# Antibody contacts on a histidine-containing protein, change by change

The target is the histidine-containing protein listed as TRANSFERASE.6A, possibly one domain of a longer chain. The binder is an antibody Fv, a paired VH and VL.

Target: MIEFKVCIKSTDDANKFVQKNSRFKDYDGDYIFGRYVIDFCSILGVLSVGIGKPCRVIYHCDNIELCNKYKEAIKEWIVEE

Starting antibody: VH: EVQLVESGGGLVQPGGSLRLSCAASGFTEPPPGSSWVRQAPGKGLEWVATILSVGGITYYLDSVKGRFTISRDSSKNTLYLQMNSLRAEDTAVYYCAPDGPNGFDYWGQGTLVTVSS VL: DIQMTQSPSSLSASVGDRVTITCKASQNIRRFLAWYQQKPGKAPKTLIYLASTLYTGVPSRFSGSGSGTDFTLTISSLQPEDFATYFCLQTREVPWTFGQGTKVEIK

In silico complex, binder last:
Amino acid sequence: MIEFKVCIKSTDDANKFVQKNSRFKDYDGDYIFGRYVIDFCSILGVLSVGIGKPCRVIYHCDNIELCNKYKEAIKEWIVEE
Amino acid sequence: EVQLVESGGGLVQPGGSLRLSCAASGFTEPPPGSSWVRQAPGKGLEWVATILSVGGITYYLDSVKGRFTISRDSSKNTLYLQMNSLRAEDTAVYYCAPDGPNGFDYWGQGTLVTVSS
Amino acid sequence: DIQMTQSPSSLSASVGDRVTITCKASQNIRRFLAWYQQKPGKAPKTLIYLASTLYTGVPSRFSGSGSGTDFTLTISSLQPEDFATYFCLQTREVPWTFGQGTKVEIK
């Protein structure tokens, strides 16, 4: 599995983020803020957490090549420490 | 010390309208969303509508779309449900329930809506 | 829409009994399931979310398990205050849908 810290800055970005995640449904993904765990394909869930705050995304995949493709797909929202 | 007080229930004829209110207090941070959940007498629970804090985005049970409108007045910390074109099957206790993406954390005491001739 | 089916619809039990209630989803909901307790004339109270996580202040005799489509609420040793109706709720997709409820009665 692979994990990133992400920040979604607008409702348009939230829609794009969920749309990209939907292309990676072969494995489960979670979008996490505090105690809230959201299916990363759920636009309602992603929006309910709010905009402009750091969240965790976890992609539960053991395929290294697919994990790298996922990283590239969401790289615009990944935040660095 | 979260407190939720629903009001606005009552007896109304079919085709009538009613506006429910839920006054909220005691939150240290705004909840992610707020919902109405109803329970017909002697029956189970049914989710009706949600309004998200983000952008005021709304979701509705299909059977109430076009008839019910959920809204929020943040200056009064109050959630509303405008119910139009009421039918007998809308008879229920209506609960105000602030929510997160994984369910309802708090529930009001409920307000009864009775739709009958 | 996702249909949630609870079993049994009612049961009779004595204080100290182990009680098991099941909830079945019509399609995969992963672990996005919550359990609620409701006493007559009262609003529901949260017991469990994300299938197995106890809500703050809920007694440890309550536990939840399952994922996918089959879920279980267990009360390890029933107490007098546990006689109530229990509901499951799926939170994976709108419309959010409840099970029909399971009434736990005193024997």

Every structure and every effect on binding described here was computed from models; none was measured.

## The site and the starting interface

Binder residues carry the prefix H: or L: for heavy or light chain, and target residues have none. Numbering runs sequentially along each chain, not by an antibody scheme.

The site has two faces. One is a greasy helical stretch, I43 to V49, with T11 and I51 nearby. The other is polar and strand-rich: acidic D28, D30 and D39, basic R35, and Y36, V37 and I38 between them.

The starting heavy chain mostly covered the helix. H:P32 in CDR-H1 sat against Y36 and S48, while H:L52, H:V54, H:I57 and H:Y59 in CDR-H2 lined up along L44, L47, S48 and G50. In CDR-H3, H:P101 met Y36 and I38, H:N102 hydrogen-bonded to the backbone of V37, and H:D105 formed a salt bridge with R35. The light chain took the acidic side. L:R30 paired with D28, D30 and D39, L:R92 paired with D39, and L:F32 covered V37, I38 and D39. This antibody was the first reference.

## H:D105T + L:Y55W

This design exchanged an acid in CDR-H3 for threonine and a tyrosine in CDR-L2 for tryptophan. The modelled interface improved, and both changes were carried forward. H:D105 had held a salt bridge with R35, which H:T105 could only graze. L:W55 made firm contact with R35 where L:Y55 had brushed it, and the neighboring H:D99 picked up a salt bridge to the same arginine. R35 probably kept a charged partner while gaining an aromatic one, though the two changes were not separated.

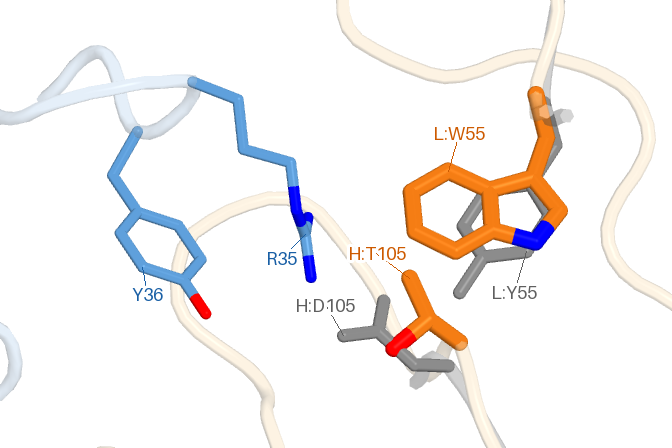
Close-up of H:D105T and L:Y55W with target residues R35 and Y36; the old side chains are gray, the new ones orange and the target's residues blue. Here and below, any dashes link polar atoms that lie close in one sampled model; the description keeps to bonds found in a majority of the models.

## H:L52I + L:L50W

Here a CDR-H2 leucine became its branched isomer and a CDR-L2 leucine became tryptophan. The modelled interface deteriorated, so the reference stood. H:I52 still met L47 and S48, and L:W50 still met V37, just as the leucines had. H:P32 gained V49, while H:V54 lost G50. These contacts do not account for the decline.

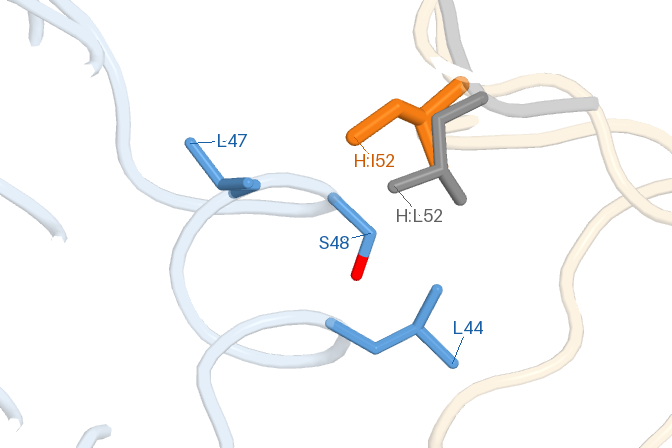
Close-up of H:L52I with target residues L44, L47 and S48.

## H:P32L + H:L52F + L:Y49P

Three positions changed: a CDR-H1 proline, the same CDR-H2 leucine, and a light-chain framework tyrosine. The modelled interface deteriorated badly, and none of the changes was kept. H:L32 held Y36 but lost S48. H:F52 moved from L47 to L44 while staying on S48, and L:P49 gave up the tyrosine's contact with R35. Proline is too small and rigid to replace a tyrosine's reach, which may be part of the loss; the three effects cannot be divided.

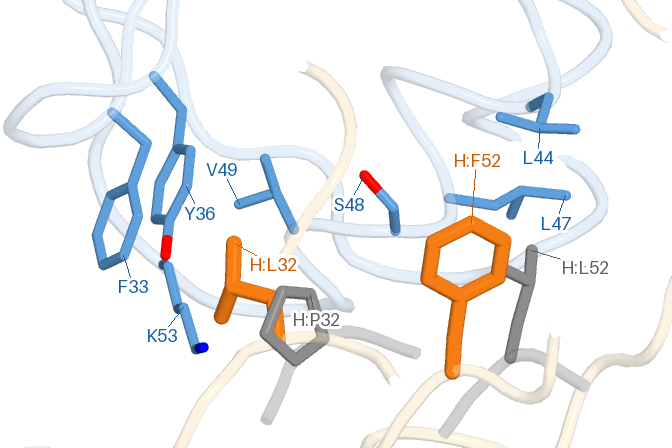
Close-up of H:P32L and H:L52F with target residues F33, Y36, L44, L47, S48, V49 and K53.

## H:Y59S + H:D99N + L:R92F

This design shortened a CDR-H2 tyrosine, neutralized an acid in CDR-H3 and replaced a CDR-L3 arginine with phenylalanine. The modelled interface deteriorated, leaving the reference in place. H:S59 lost the contact with L44. H:N99 lost both the salt bridge to R35 and the contacts with Y36, including a hydrogen bond. L:F92 still lay against D39, but without the arginine's salt bridge. The likeliest reason is the loss of two charge pairs at once, though the smaller H:S59 may have contributed.

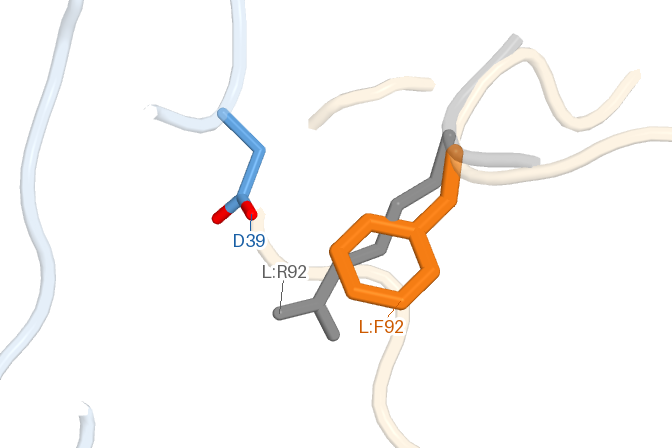
Close-up of L:R92F with target residue D39.

## H:G33L + H:G55D + L:R31F

Two heavy-chain glycines, in CDR-H1 and CDR-H2, gained side chains, and a CDR-L1 arginine became phenylalanine. The modelled interface improved, and all three changes entered the reference. Neither glycine had touched the target steadily. H:L33 now made light contact with L44 and S48, and H:D55 hydrogen-bonded to T11. L:F31 settled on V37, where L:R31 had only skimmed D30 and V37. The new contacts suit their polar and nonpolar partners, a plausible reason for the gain, but no single change can be credited.

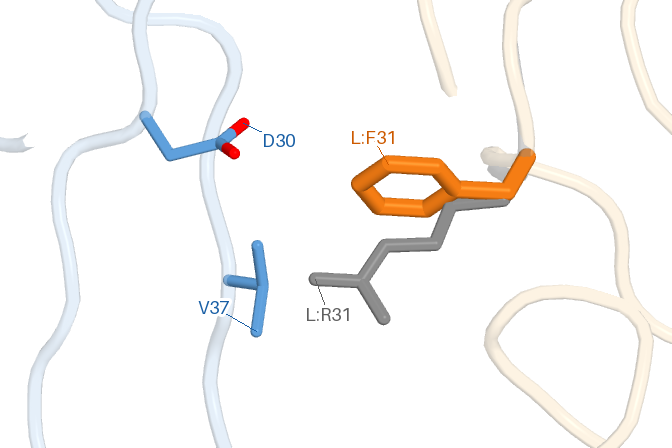
Close-up of L:R31F with target residues D30 and V37.

## H:T105D + L:R92Y

This design restored the original aspartate in CDR-H3 and put tyrosine in place of the CDR-L3 arginine. The modelled interface held level, and the reference was retained. H:D105 regained its salt bridge with R35, but H:D99 lost its own bridge there along with its hydrogen bond to Y36. L:Y92 rested on D39, which L:R92 had held by charge. One acid seems to have taken over from the other at R35, a trade consistent with no net change.

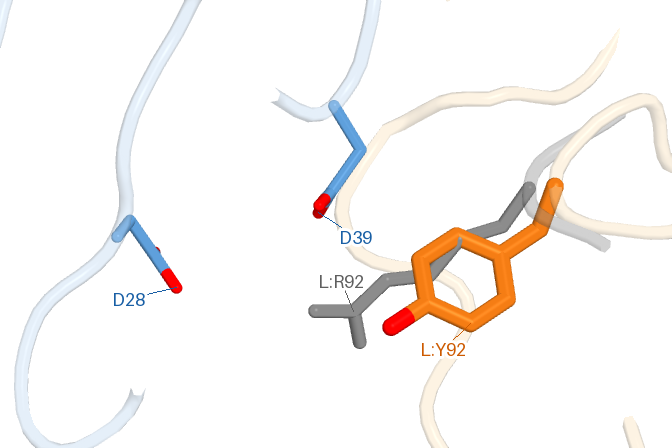
Close-up of L:R92Y with target residues D28 and D39.

## H:G56D + H:T105D + L:R92Y

The previous pair returned with a further acid in CDR-H2. Again the modelled interface was essentially unchanged, and the reference stayed. H:D56, like H:G56 before it, found no steady partner on the target. H:D105 bridged R35, L:Y92 lay on D39, H:V54 reached L47, and H:D99 lost its hydrogen bond to Y36. An acid without a partner would be expected to add little.

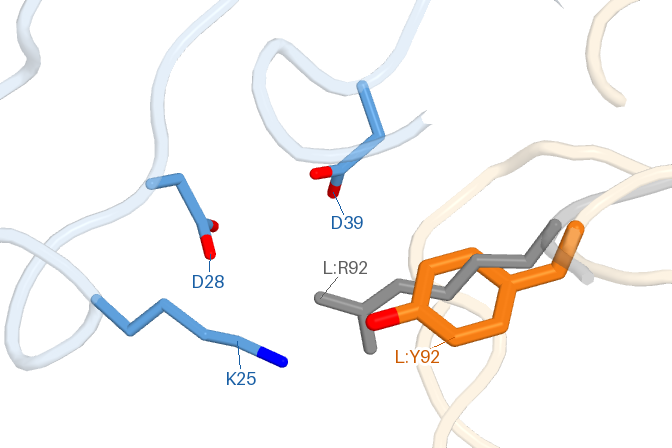
Close-up of L:R92Y with target residues K25, D28 and D39.

## H:D99G + H:T105D + L:R92Y

The same pair came back once more, this time with the CDR-H3 acid H:D99 reduced to glycine. The modelled interface improved, and this design became the reference, with aspartate again at H:105. H:G99 made no steady contact, so the salt bridge to R35 and the hydrogen bond to Y36 were lost from that position, while H:D105 supplied a bridge to R35. H:L52 also let go of L44. Since the pair alone had left the interface level, the added glycine is the likely source of the gain, perhaps by removing a second acid crowded near R35.

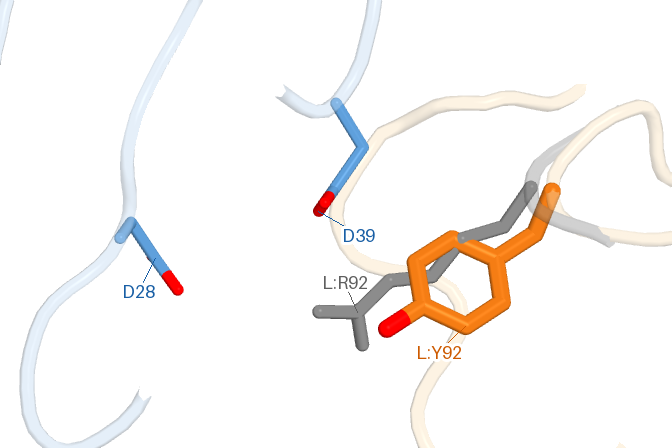
Close-up of L:R92Y with target residues D28 and D39.

## H:G56D + L:F31R

One change repeated the CDR-H2 acid, and the other returned L:31 to its original arginine. The modelled interface showed no real difference, and the reference was kept. H:D56 was again without a steady partner. L:R31 only brushed V37, which L:F31 had covered. Arginine's charge gains nothing from a valine, but the loss of that aromatic contact evidently cost little in this pairing.

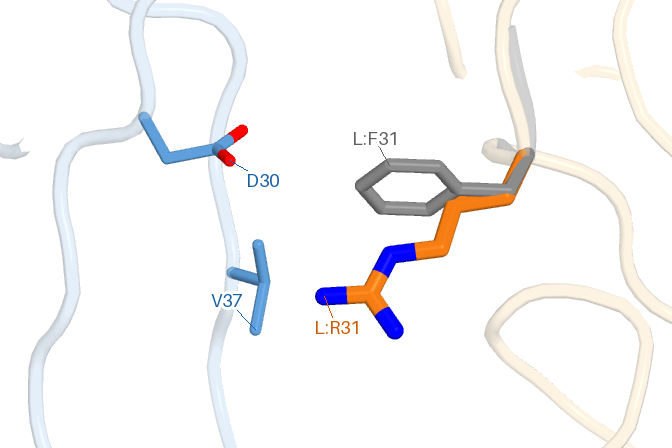
Close-up of L:F31R with target residues D30 and V37.

## H:D105N + L:Y92H

Asparagine replaced the CDR-H3 aspartate, and histidine replaced the CDR-L3 tyrosine. The modelled interface deteriorated, so neither change was adopted. H:N105 grazed R35 without the salt bridge, while L:H92 exchanged the tyrosine's contact with D39 for a hydrogen bond. H:P32 lost V49, and H:V54 shifted from I51 to G50. Asparagine has no charge to offer R35, a reasonable partial explanation, though the histidine may also have counted.

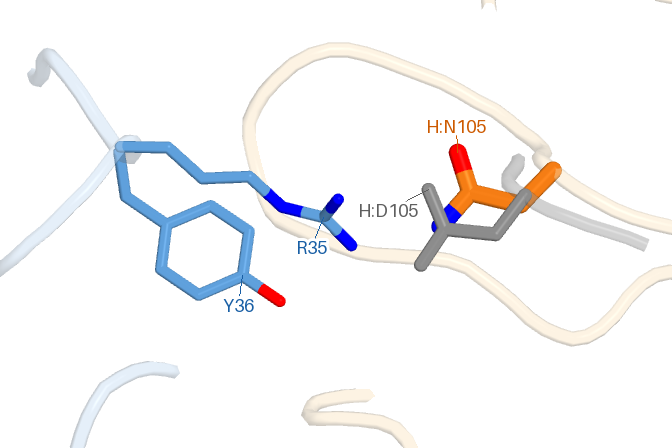
Close-up of H:D105N with target residues R35 and Y36.

## H:L52W + H:D55H + L:V94P

Two CDR-H2 residues and one in CDR-L3 changed together. The modelled interface deteriorated, and the reference was untouched. H:W52 hydrogen-bonded to the backbone of L44 and lay on L44 and S48, but gave up L47. H:H55 lost the hydrogen bond to T11 and only skimmed T11, L47 and I51. L:P94 gained firmer contact with L44. Around them, H:P32 lost V49, H:V54 lost I51 and H:I57 lost L47. The bulk of tryptophan may have disturbed its neighbors, outweighing the new contacts.

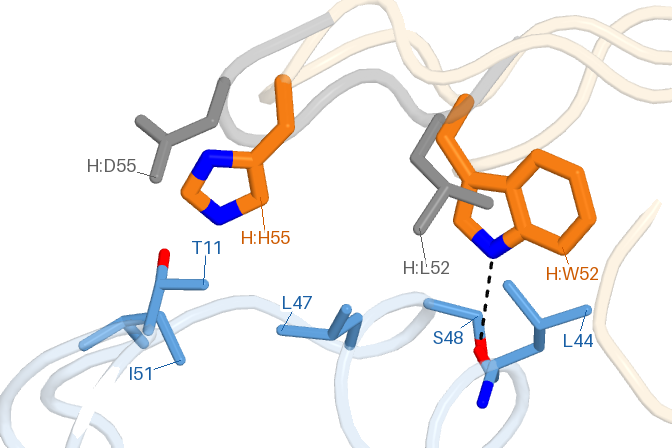
Close-up of H:L52W and H:D55H with target residues T11, L44, L47, S48 and I51.

## H:I57L + L:F32G + L:Y49W

This design combined a subtle CDR-H2 swap, removal of a CDR-L1 aromatic ring and a larger ring in the light-chain framework. The modelled interface deteriorated, and nothing was carried forward. H:L57 kept the isoleucine's contact with L47, and L:W49 met R35 more firmly than L:Y49 had. L:G32, however, lost V37, I38 and D39 together. L:F31 reached I38 and L:Y92 hydrogen-bonded to D39, yet neither appears to have replaced the lost phenylalanine surface.

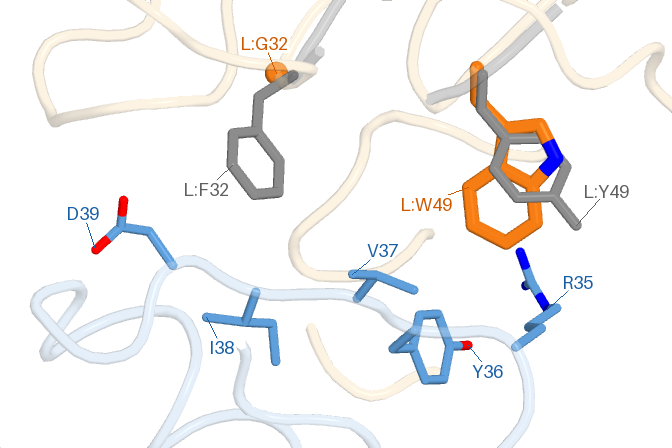
Close-up of L:F32G and L:Y49W with target residues R35, Y36, V37, I38 and D39.

## H:P101L + L:F32Y

A CDR-H3 proline became leucine, and the CDR-L1 phenylalanine gained a hydroxyl group. The modelled interface deteriorated badly, and the reference remained. On paper the contacts grew: H:L101 kept Y36, I38 and V49 and added S48, while L:Y32 kept its three partners and added hydrogen bonds to D30 and to the backbones of I38 and D39. Only the contact between H:P32 and V49 disappeared. The contacts therefore leave the large decline unexplained.

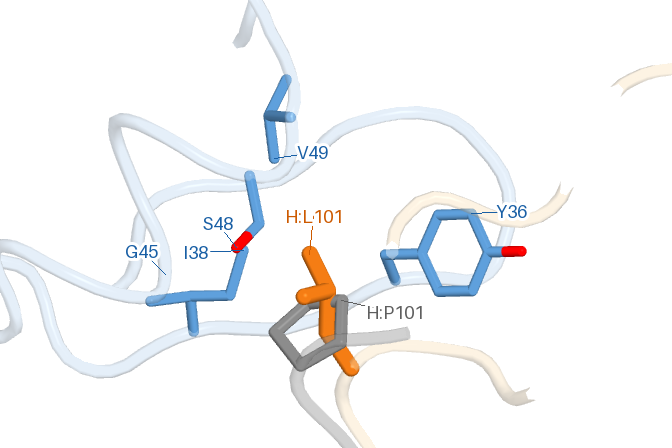
Close-up of H:P101L with target residues Y36, I38, G45, S48 and V49.

## H:L33T + H:D55L + L:R30L

The changes fell in CDR-H1, CDR-H2 and CDR-L1, the last swapping an arginine for leucine. The modelled interface deteriorated badly, so all three were dropped. H:T33 kept only a faint contact with S48. H:L55 exchanged the hydrogen bond to T11 for contact with L47 and I51. L:L30 stayed near D28 but lost the salt bridges to D28, D30 and D39 and the hydrogen bond to the backbone of G29. H:P32 and H:V54 lost V49 and I51. Leaving three acids without their basic partner is the most plausible main cause, although the changes were not tested apart.

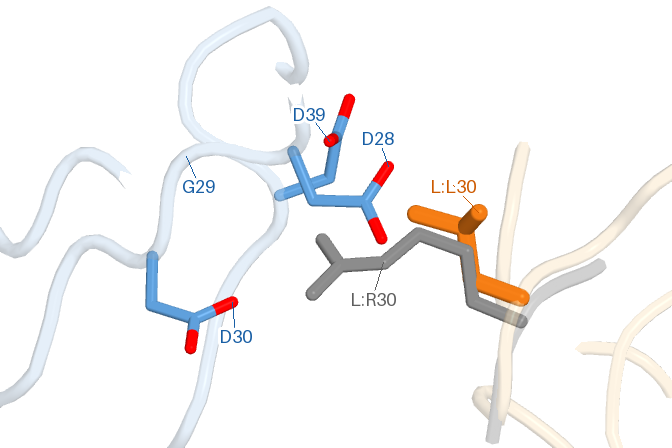
Close-up of L:R30L with target residues D28, G29, D30 and D39.

## H:I57F + L:W55S

Phenylalanine replaced the CDR-H2 isoleucine, and serine replaced the CDR-L2 tryptophan. The modelled interface stayed about where it was, and the reference did not change. H:F57 covered T11 as well as L47, while L:S55 lost the contact with R35, and H:V54 lost I51. The larger ring at H:57 may have compensated for the aromatic one removed at L:55.

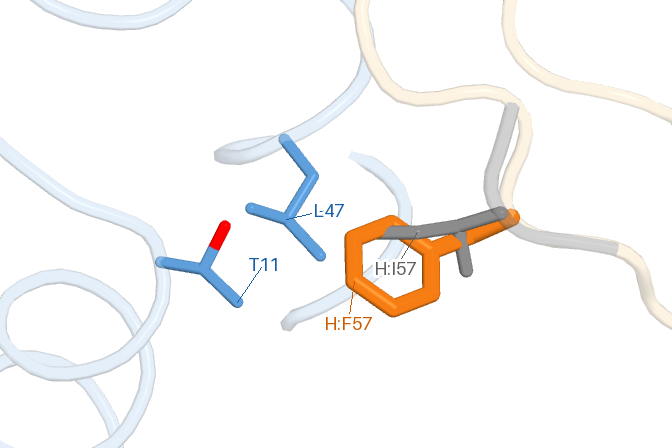
Close-up of H:I57F with target residues T11 and L47.

## H:D55Y + L:L50R + L:V94F

This design placed aromatic residues in CDR-H2 and CDR-L3 and a basic one in CDR-L2. The modelled interface deteriorated, and the reference held. H:Y55 lay on T11 and I51 in place of the aspartate's hydrogen bond. L:R50 kept V37 and hydrogen-bonded to the backbone of R35, and L:F94 met L44 more firmly than the valine had. H:L33 and H:L52 gained S48 and L44, but H:V54 and H:I57 lost I51 and L47. Placing a second positive charge near R35 may have offset these gains.

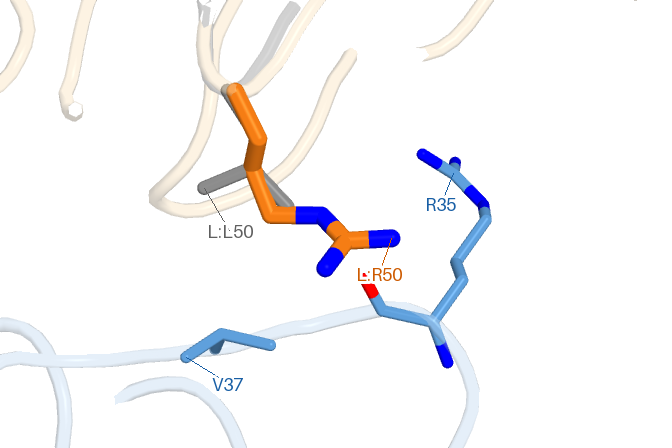
Close-up of L:L50R with target residues R35 and V37.

## The final design

The best design was the one that introduced H:D99G. Relative to the start it carries H:G33L, H:G55D, H:D99G, L:R31F, L:Y55W and L:R92Y, with the original H:D105 restored. Its modelled interface improved greatly over the starting one, and the predicted pose is confident.

Final antibody: VH: EVQLVESGGGLVQPGGSLRLSCAASGFTEPPPLSSWVRQAPGKGLEWVATILSVDGITYYLDSVKGRFTISRDSSKNTLYLQMNSLRAEDTAVYYCAPGGPNGFDYWGQGTLVTVSS VL: DIQMTQSPSSLSASVGDRVTITCKASQNIRFFLAWYQQKPGKAPKTLIYLASTLWTGVPSRFSGSGSGTDFTLTISSLQPEDFATYFCLQTYEVPWTFGQGTKVEIK

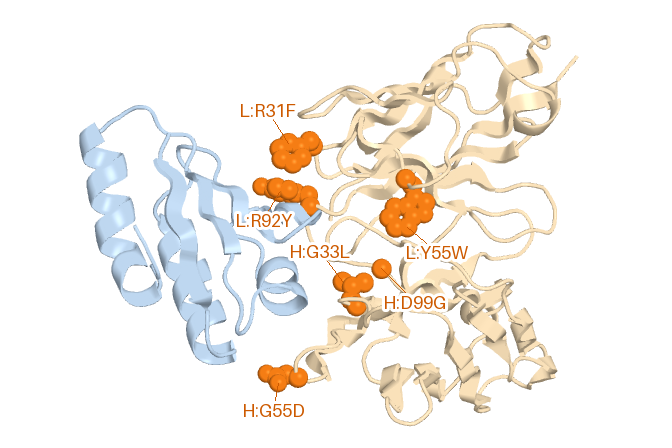
The whole final complex, with the target in pale blue, the binder in pale orange and the side chains that differ from the start as orange spheres.

## What this target wants from a binder

The predictions favor a greasy heavy-chain surface over the helix. H:L52 is the clearest case: isoleucine, phenylalanine and tryptophan all came with declines, always alongside other changes. H:P32 and H:P101 are best left as compact prolines, since leucine at either accompanied a large loss. H:57 needs a nonpolar side chain over L47 and appears to tolerate phenylalanine. At H:55, aspartate facing T11 is favored over histidine, leucine or tyrosine, again with the doubt that comes from combined changes.

R35 calls for an acid, and H:D105 supplies it in the final design. Threonine there was tolerated while H:D99 bridged R35; asparagine, tried after H:99 had become glycine, was not. One well-placed acid seems preferable to two. An aromatic at L:55 can add contact with R35, but serine there came at no net cost when paired with H:I57F.

The acidic side, D28, D30 and D39, calls for a long basic side chain at L:30, the arginine most worth protecting. Beside it, L:32 should stay phenylalanine, as both glycine and tyrosine came with losses. L:92 can be tyrosine over D39, and L:31 accepts either phenylalanine or arginine. L:L50 against V37 is best kept, since both tryptophan and arginine accompanied declines.

What to avoid is removing the charged partners of R35 or the acidic cluster, forcing bulk into H:52, and trusting added contacts alone: several designs gained them and were still predicted to be worse.